The target is a CULT domain-containing protein from a Myxococcales bacterium. Its site is a surface of strands and adjoining loops, rich in aromatic side chains and valines, and the binder set against it is a 72-residue minibinder with three helices.

Target sequence: MEWRCESGSPGAPGGRTSLRDRPTSGDRGGRALLCAACGLPVTSERARIEVAGAHRHTFVNPHGLVFEIGCFDRAPGCAAVGPAQAFFSWFPGHAWRVGVCRGCGAHLGWRYDDPAGFHGLVLDRLREGDAEDDDPS

Starting binder sequence: QNLKNMSKIELIEESLKLIDEIIEKIMEKYKDNPEKAKGKIEKYQFMAWIVADLDLEELIKKLKELLEKLKQ

Modelled complex:
């Protein structure tokens, strides 16, 4: 079984996307990024980074599973679980650990370590949260 | 054995431990044929990679049965 990383968008059939197509402008009450399953704050838009030249990456395995991830330099609501693994790493030189929501255990993505750490979070498993200052009153 | 009392994180950790043990046993069993060993471990490596998306209680049960057979 071989892994392939396809550059560019995967041509998602549904067209409905969670956070991957949202603009990063503005600080409307959606700056926090929450676990889509339980609402725990996981990260924020300010934590977005680029890794290997992009924030968003789409990965397809030989069995047709598709993940679209965003890269973040911190994700306090995401726990890294288990040992670091080097196989199947989408980011050469980085081992991964499974990343799950600290509130409910939902699979959010992977924590990549060595050399510098970052989180690859599955974007449709996050949702824009309520802003602390979204009240215009 | 008391899987119903385990948290999801504990189930993930137990699953990953069992997967590692199975991979080690396969690598030992097929040490004289590294290409065959690589082919046989690949599905367990994939399971570890997506472990949090799997039915963890069913997975652990099946992994323990397989590990017992590999220890013979």
């Amino acid at each position: 079984m071989e892994w392939r990383c396809e550059s560019g968008s995967p041509g998602a059939p549904g067209g409905r996307t969670s956070l991957r197509d949202r603009p990063t402008s503005g600080d409307r009450g959606g700056r926090a990024l929450l676990c889509a399953a339980c609402g725990l704050p996981v990260t924020s838009e300010r934590a977005r980074i680029e890794v290997a030249g992009a924030h968003r990456h789409t990965f397809v395995n030989p069995h047709g599973l598709v993940f679209e991830i965003g890269c973040f330099d911190r994700a306090p609501g995401c726990a890294a679980v288990g040992p670091a693994q080097a196989f199947f790493s989408w980011f050469p030189g980085h081992a991964w650990r499974v990343g799950v929501c600290r509130g409910c255990g939902a699979h959010l993505g992977w924590r990549y370590d060595d050399p510098a750490g970052f989180h690859g979070l599955v974007l449709d498993r996050l949702r824009e949260g309520d802003a602390e200052d979204d009240d215009p009153s | 054995q008391n899987l119903k009392n385990m948290s999801k994180i504990e189930l993930i950790e137990e699953s990953l431990k069992l997967i590692d043990e199975i991979i080690e046993k396969i690598m030992e069993k097929y040490k004289d044929n590294p290409e065959k060993a690589k082919g046989k471990i690949e599905k367990y490596q994939f399971m570890a990679w997506i472990v949090a998306d799997l039915d963890l209680e069913e997975l652990i049960k099946k992994l323990k049965e397989l590990l017992e057979k590999l220890k013979q």

All structures and effects described here come from computational prediction, not from measurement.

In the starting design, binder helix 1 lies against target V81, V100 and G105. Helix 2 places W49 among several of the target's aromatic rings, while its D53 forms a hydrogen bond with target H107 and a salt bridge with target R125. Each trial mutates the incumbent, the best design so far, and its mutations are carried forward only if the variant ranks better.

Trial 1 combines W49Q in helix 2 with K71N in helix 3. Binder W49 touches target F67, F88, W90, W96 and W110, whereas K71 has no lasting contact. The variant ranks better and becomes the incumbent. Q49 keeps all three target tryptophans and a hydrogen bond from its own backbone to W110, while binder A48 and I50 gain target F87 and L65, respectively. A slimmer side chain may let the helix settle closer, although the two mutations are not tested apart.

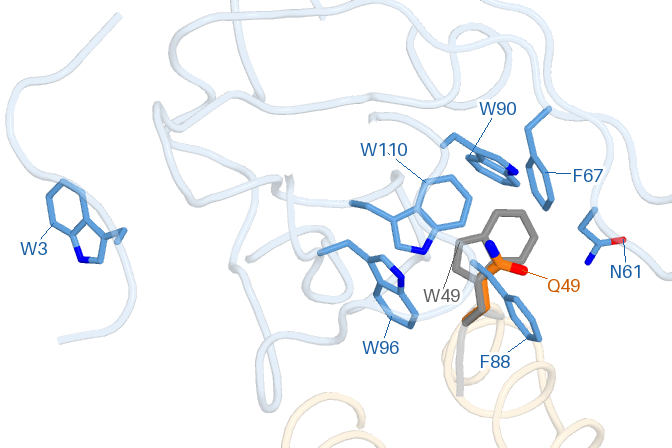
W49Q among target W90, W96 and W110, with the old side chain in gray, the new one in orange and target residues in blue. Here and below, any dashes link polar atoms that lie close in one sampled model; the discussion ignores those that don't recur across predictions.

Trial 2 pairs E13L in helix 1 with A52S in helix 2. Binder E13 rests on target V81, and A52 on target H107. The pair ranks far worse. No reliable placement of the binder emerges, so there are no new contacts from which to read a cause.

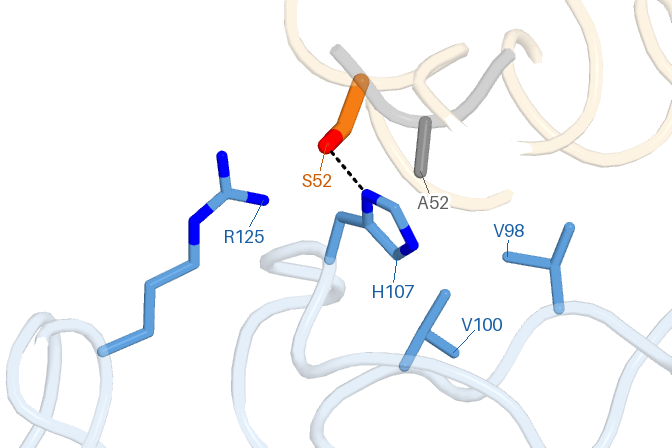
A52S beside target V98, V100, H107 and R125.

In trial 3, Q49I and A52I replace the glutamine facing the target tryptophans and the alanine against target H107. This design ranks far worse. I52 still meets H107, but I49 loses target W90 and W110, including the backbone hydrogen bond, and reaches N61, P62, F87 and F88 instead. Helix 1 contacts also rearrange, suggesting that the two branched side chains shift the whole binder.

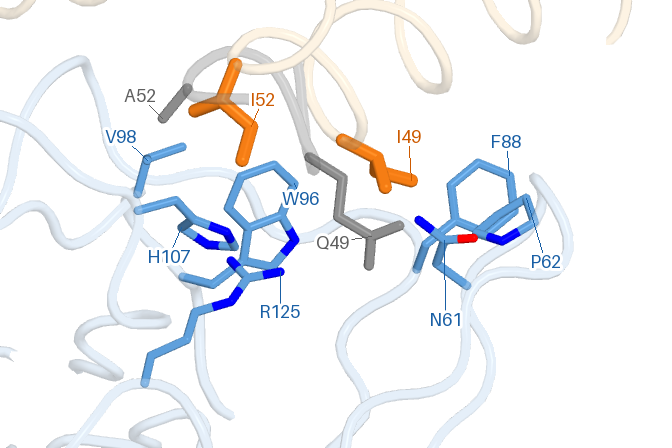
Q49I and A52I with target N61, P62, F88, W96 and H107.

Trial 4 makes D20E in helix 1 and A48S in helix 2. Binder D20 hydrogen-bonds to target Q85, and A48 lies against target F87. The ranking is essentially unchanged. E20 gives up the hydrogen bond and only grazes target P83, while S48 stays on F87. The bond to Q85 therefore seems dispensable.

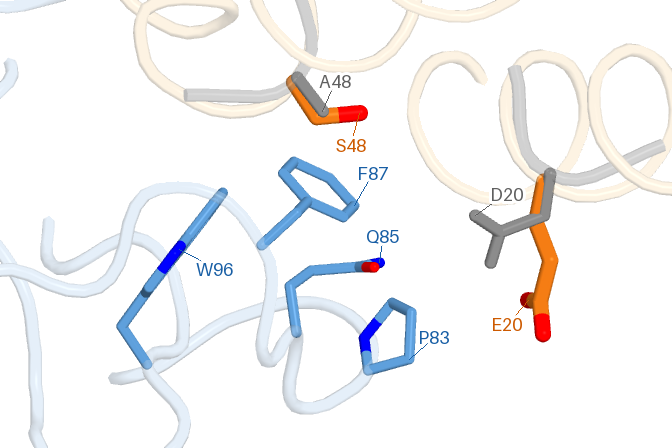
A48S and D20E near target P83, Q85, F87 and W96.

Trial 5 tests I41V, shortening a helix 2 residue that has no persistent contact with the target. The variant ranks about level with the incumbent. Valine makes no lasting contact either, which probably explains why the missing methyl group matters so little.

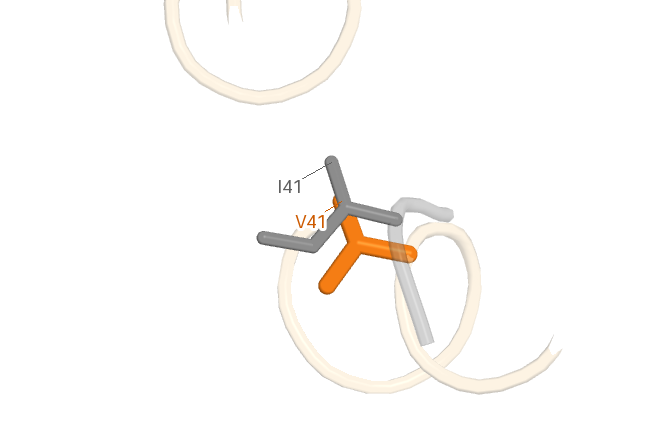
I41V, with no target residue close enough to be drawn.

Trial 6 makes the same substitution in helix 1, I12V, where the isoleucine touches target V81. It ranks better, and V12 joins the incumbent. The valine still touches V81, but contacts change around it. Binder I9 trades target V81 for R102, binder L16 gains target V98, and binder I50 gains target F67, while binder A48 loosens from target F87. Removing one methyl group may allow both helices to seat more comfortably.

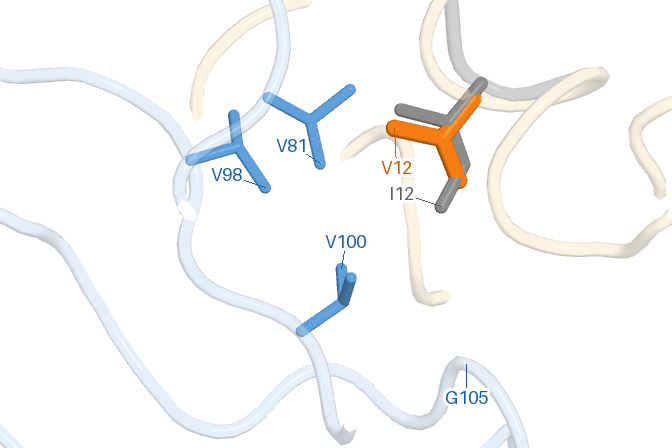
I12V with target V81, V98, V100 and G105.

Trial 7 changes two neighbours, A48Y and Q49L. Binder A48 now only brushes target F87, W96 and V98, while Q49 sits against the three tryptophans. The result ranks worse. Y48 presses on all three residues that alanine brushed and hydrogen-bonds to target Q85 and the backbone of P83. However, L49 exchanges target W90 for W3, and binder F46 loses target P62 and F88. The tyrosine's gains may come at the expense of the fit nearby, or leucine may be a poor substitute for the polar glutamine.

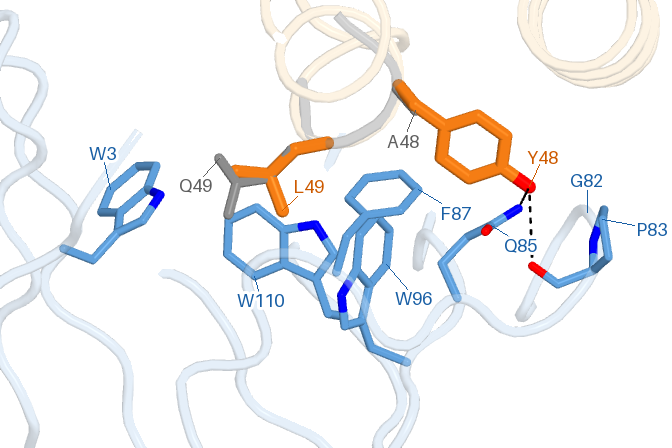
Q49L and A48Y amid target W3, P83, Q85, F87, W96 and W110.

Trial 8 combines K8E, reversing the charge of a helix 1 residue that lies on target G105, with Q49N, shortening the amide that faces the tryptophans. The variant ranks far worse. E8 remains on G105, while N49 keeps target W96 and W110 but no longer reaches W90. The shorter reach, the reversed charge or both could be responsible.

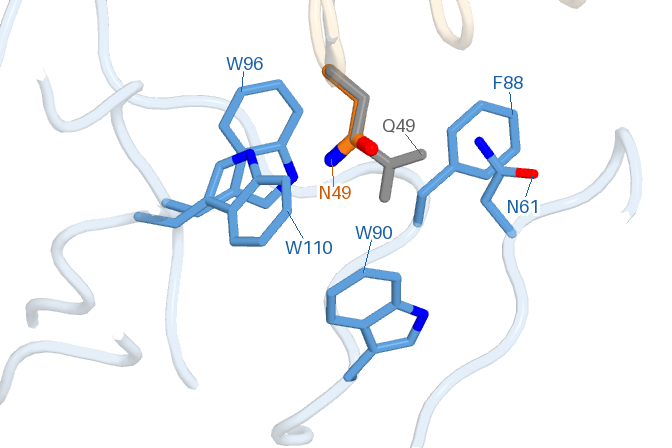
Q49N with target N61, F88, W90, W96 and W110.

In trial 9, the mutations are I9W and F46Y. Binder I9 contacts target V100 and R102, and F46, in helix 2, contacts target P62, H63 and F88. Together they rank worse. W9 lies on target A79 and V81 instead, and binder L16 loses target V98. Target N61 gains hydrogen bonds from binder Q49 and the backbone of Y46, but these evidently do not compensate. One plausible reading is that the large indole displaces helix 1.

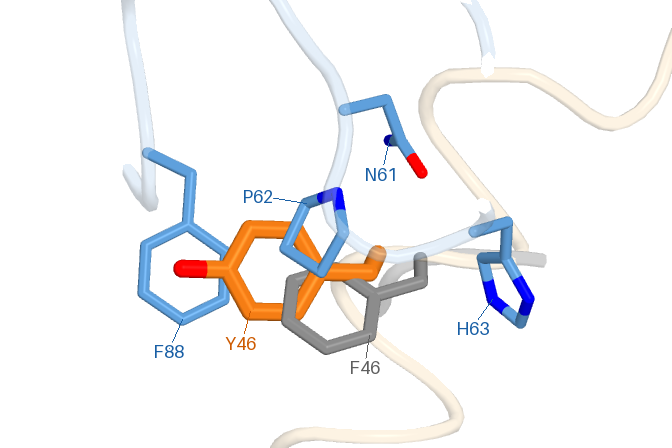
F46Y beside target N61, P62, H63 and F88.

Trial 10 introduces K8Y alone, replacing the lysine that rests on target G105. This mutation ranks worse. Tyrosine touches the same glycine, so the contacts do not explain the difference. Taken with the glutamate in trial 8, it suggests that a flexible, positively charged side chain suits this target loop.

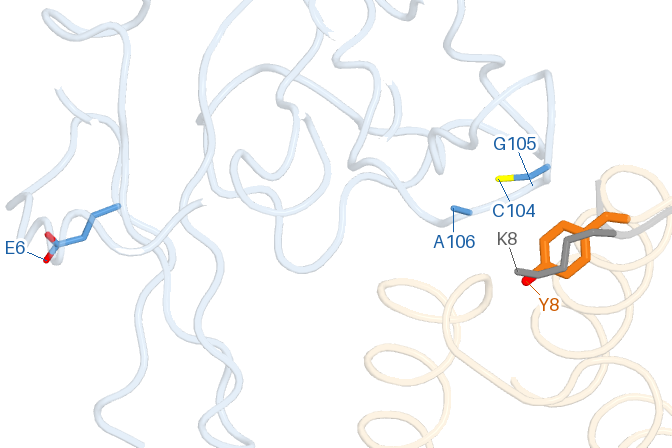
K8Y near target E6, C104, G105 and A106.

Trial 11 pairs S15A in helix 1 with Q45T in helix 2. Binder S15 has no stable target contact, and Q45 lies against target F87 and F88. The pair ranks better, and both mutations pass into the incumbent. T45 keeps F88 and exchanges F87 for target W96, while binder I9, D20 and I41 gain target G105, P83 and F87, respectively. The compact threonine may fit the aromatic surface more closely. A15 stays out of the interface but could stabilize its helix, so the credit cannot be assigned to either alone.

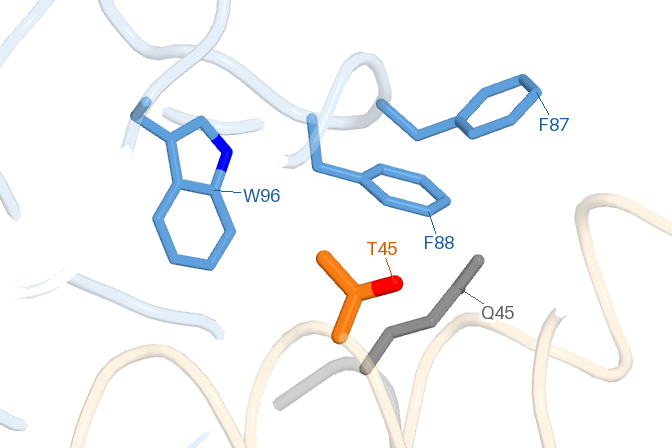
Q45T with target F87, F88 and W96.

Trial 12 tests V51L, enlarging a helix 2 residue that only skims target V98. The variant ranks far worse. L51 makes no lasting target contact, binder D53 loses its packing against target H107, and binder F46 gains target N61. Leucine may alter how the binder's helices fit together and so disturb this end of the interface.

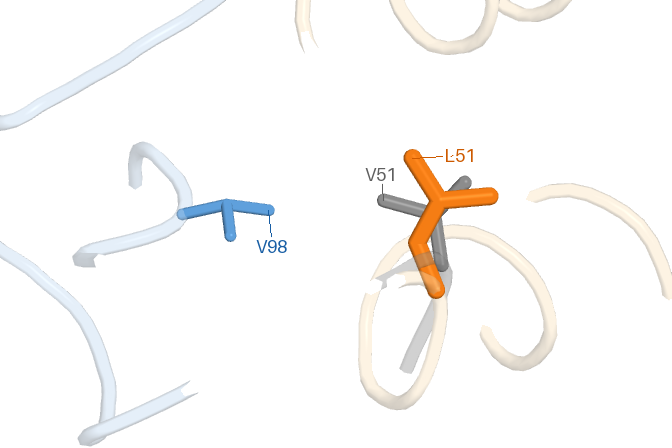
V51L next to target V98.

Trial 13 makes F46W, at a position that now touches target M1, P62 and F88. The ranking hardly moves, and the incumbent stays. Tryptophan retains P62 and F88 but not M1, so the larger ring appears to be accommodated without adding anything useful.

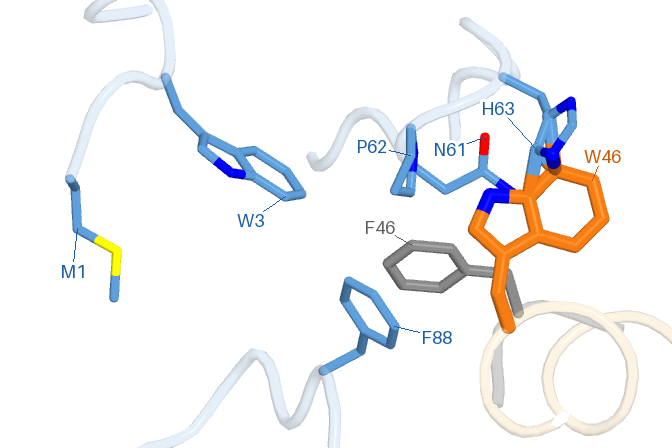
F46W with target M1, P62, H63 and F88.

In trial 14, E42G removes a helix 2 side chain that leans on target F88. The design ranks about the same. Glycine keeps only a glancing contact with F88, implying that the glutamate's packing contributes little.

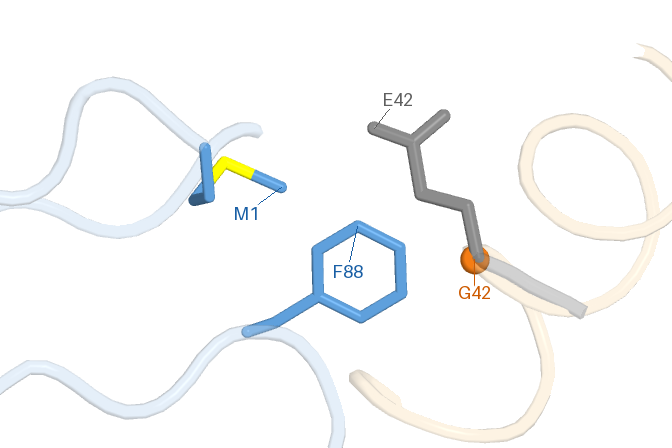
E42G near target M1 and F88.

Trial 15 combines I9D with Q49L. Binder I9 lies on target V100, R102 and G105, and Q49 now hydrogen-bonds to target N61 as well as touching the tryptophans. This combination ranks far worse, and the prediction gives no trustworthy arrangement of the complex. Chemistry offers two possible causes: aspartate brings a charge to a largely nonpolar contact, and leucine cannot make glutamine's side-chain hydrogen bond.

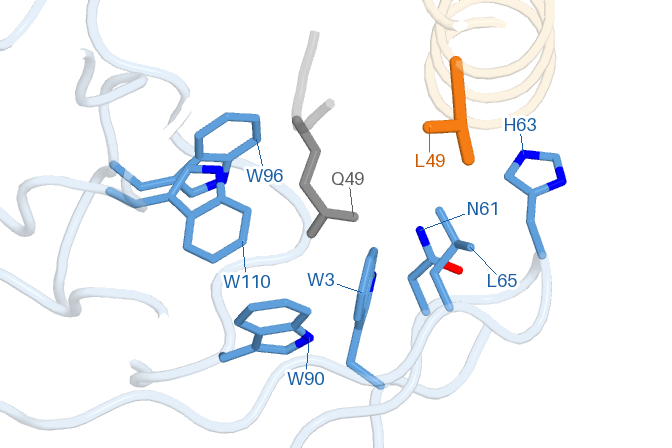
Q49L, with the variant laid onto the earlier design's pose, near target N61, W90, W96 and W110.

Trial 16 makes T45G together with L67I in helix 3. Binder T45 touches target F88 and W96, whereas L67 has no regular contact with the target. The variant ranks worse. G45 scarcely reaches the aromatic rings, I67 remains outside the interface, and target F87 meets binder I23 in place of I41. Lost packing and glycine's tendency to loosen a helix are likely causes, though L67I may contribute.

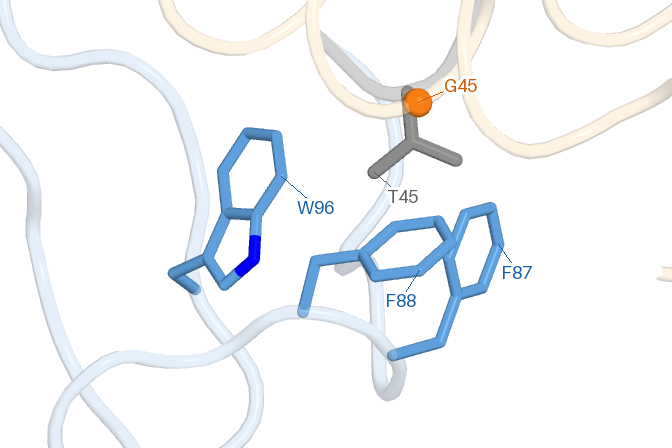
T45G beside target F87, F88 and W96.

Trial 17 pairs E42I with F46Q. Both original residues touch target F88, and F46 also touches target M1 and P62. The pair ranks roughly even with the incumbent and is not kept. I42 makes no lasting contact, Q46 retains only P62, and binder I50 gains target H63. Neither position seems to need its contact with F88.

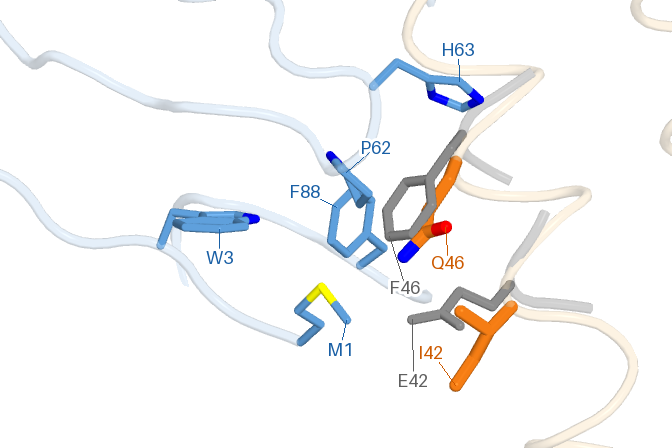
F46Q and E42I with target M1, P62, H63 and F88.

The best design overall is the incumbent established in trial 11. It carries I12V, S15A, Q45T, W49Q and K71N, ranks far better than the starting design, and has a confidently predicted interface.

Final binder sequence: QNLKNMSKIELVEEALKLIDEIIEKIMEKYKDNPEKAKGKIEKYTFMAQIVADLDLEELIKKLKELLEKLNQ

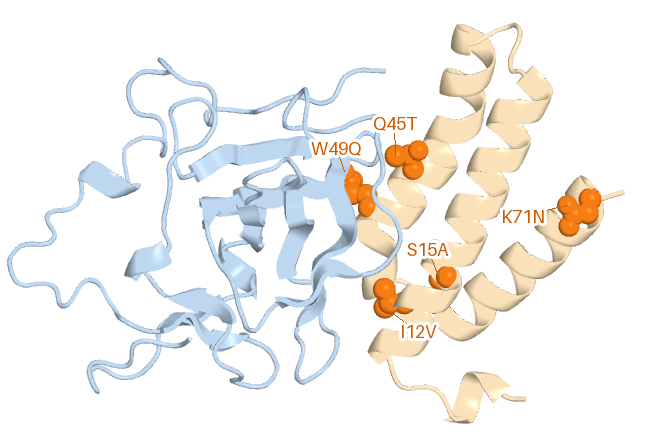
The whole final complex, with the target in pale blue, the binder in pale orange and the side chains that differ from the start as orange spheres.

Against this target, the predictions favor a helix that meets the aromatic surface with side chains of modest size. At binder position 49 they favor glutamine, which spans target W90, W96 and W110 and hydrogen-bonds to target N61. Designs with isoleucine, leucine or asparagine there all rank worse or far worse, although each carries a second mutation. Threonine suits position 45, against target F88 and W96, while glycine appears to offer too little. Farther along, nonpolar I50 covers target L65 and F67, small A52 sits on target H107, and acidic D53 engages target H107 and R125. Both designs that replace A52 rank far worse, again with accompanying mutations, and leucine at position 51 is enough by itself to do so.

On helix 1, the predictions favor lysine at position 8 beside target G105, and aliphatic residues over the target valines: isoleucine at 9, the smaller valine at 12, and the unchanged leucine at 16. Tryptophan or aspartate at position 9 appears only in designs that lose ground. By contrast, binder positions 20, 41, 42 and 46 accept some substitutions with little effect. Added bulk and extra hydrogen bonds do not by themselves improve predicted binding, and the changes to avoid are those that seem to unseat either helix from the target.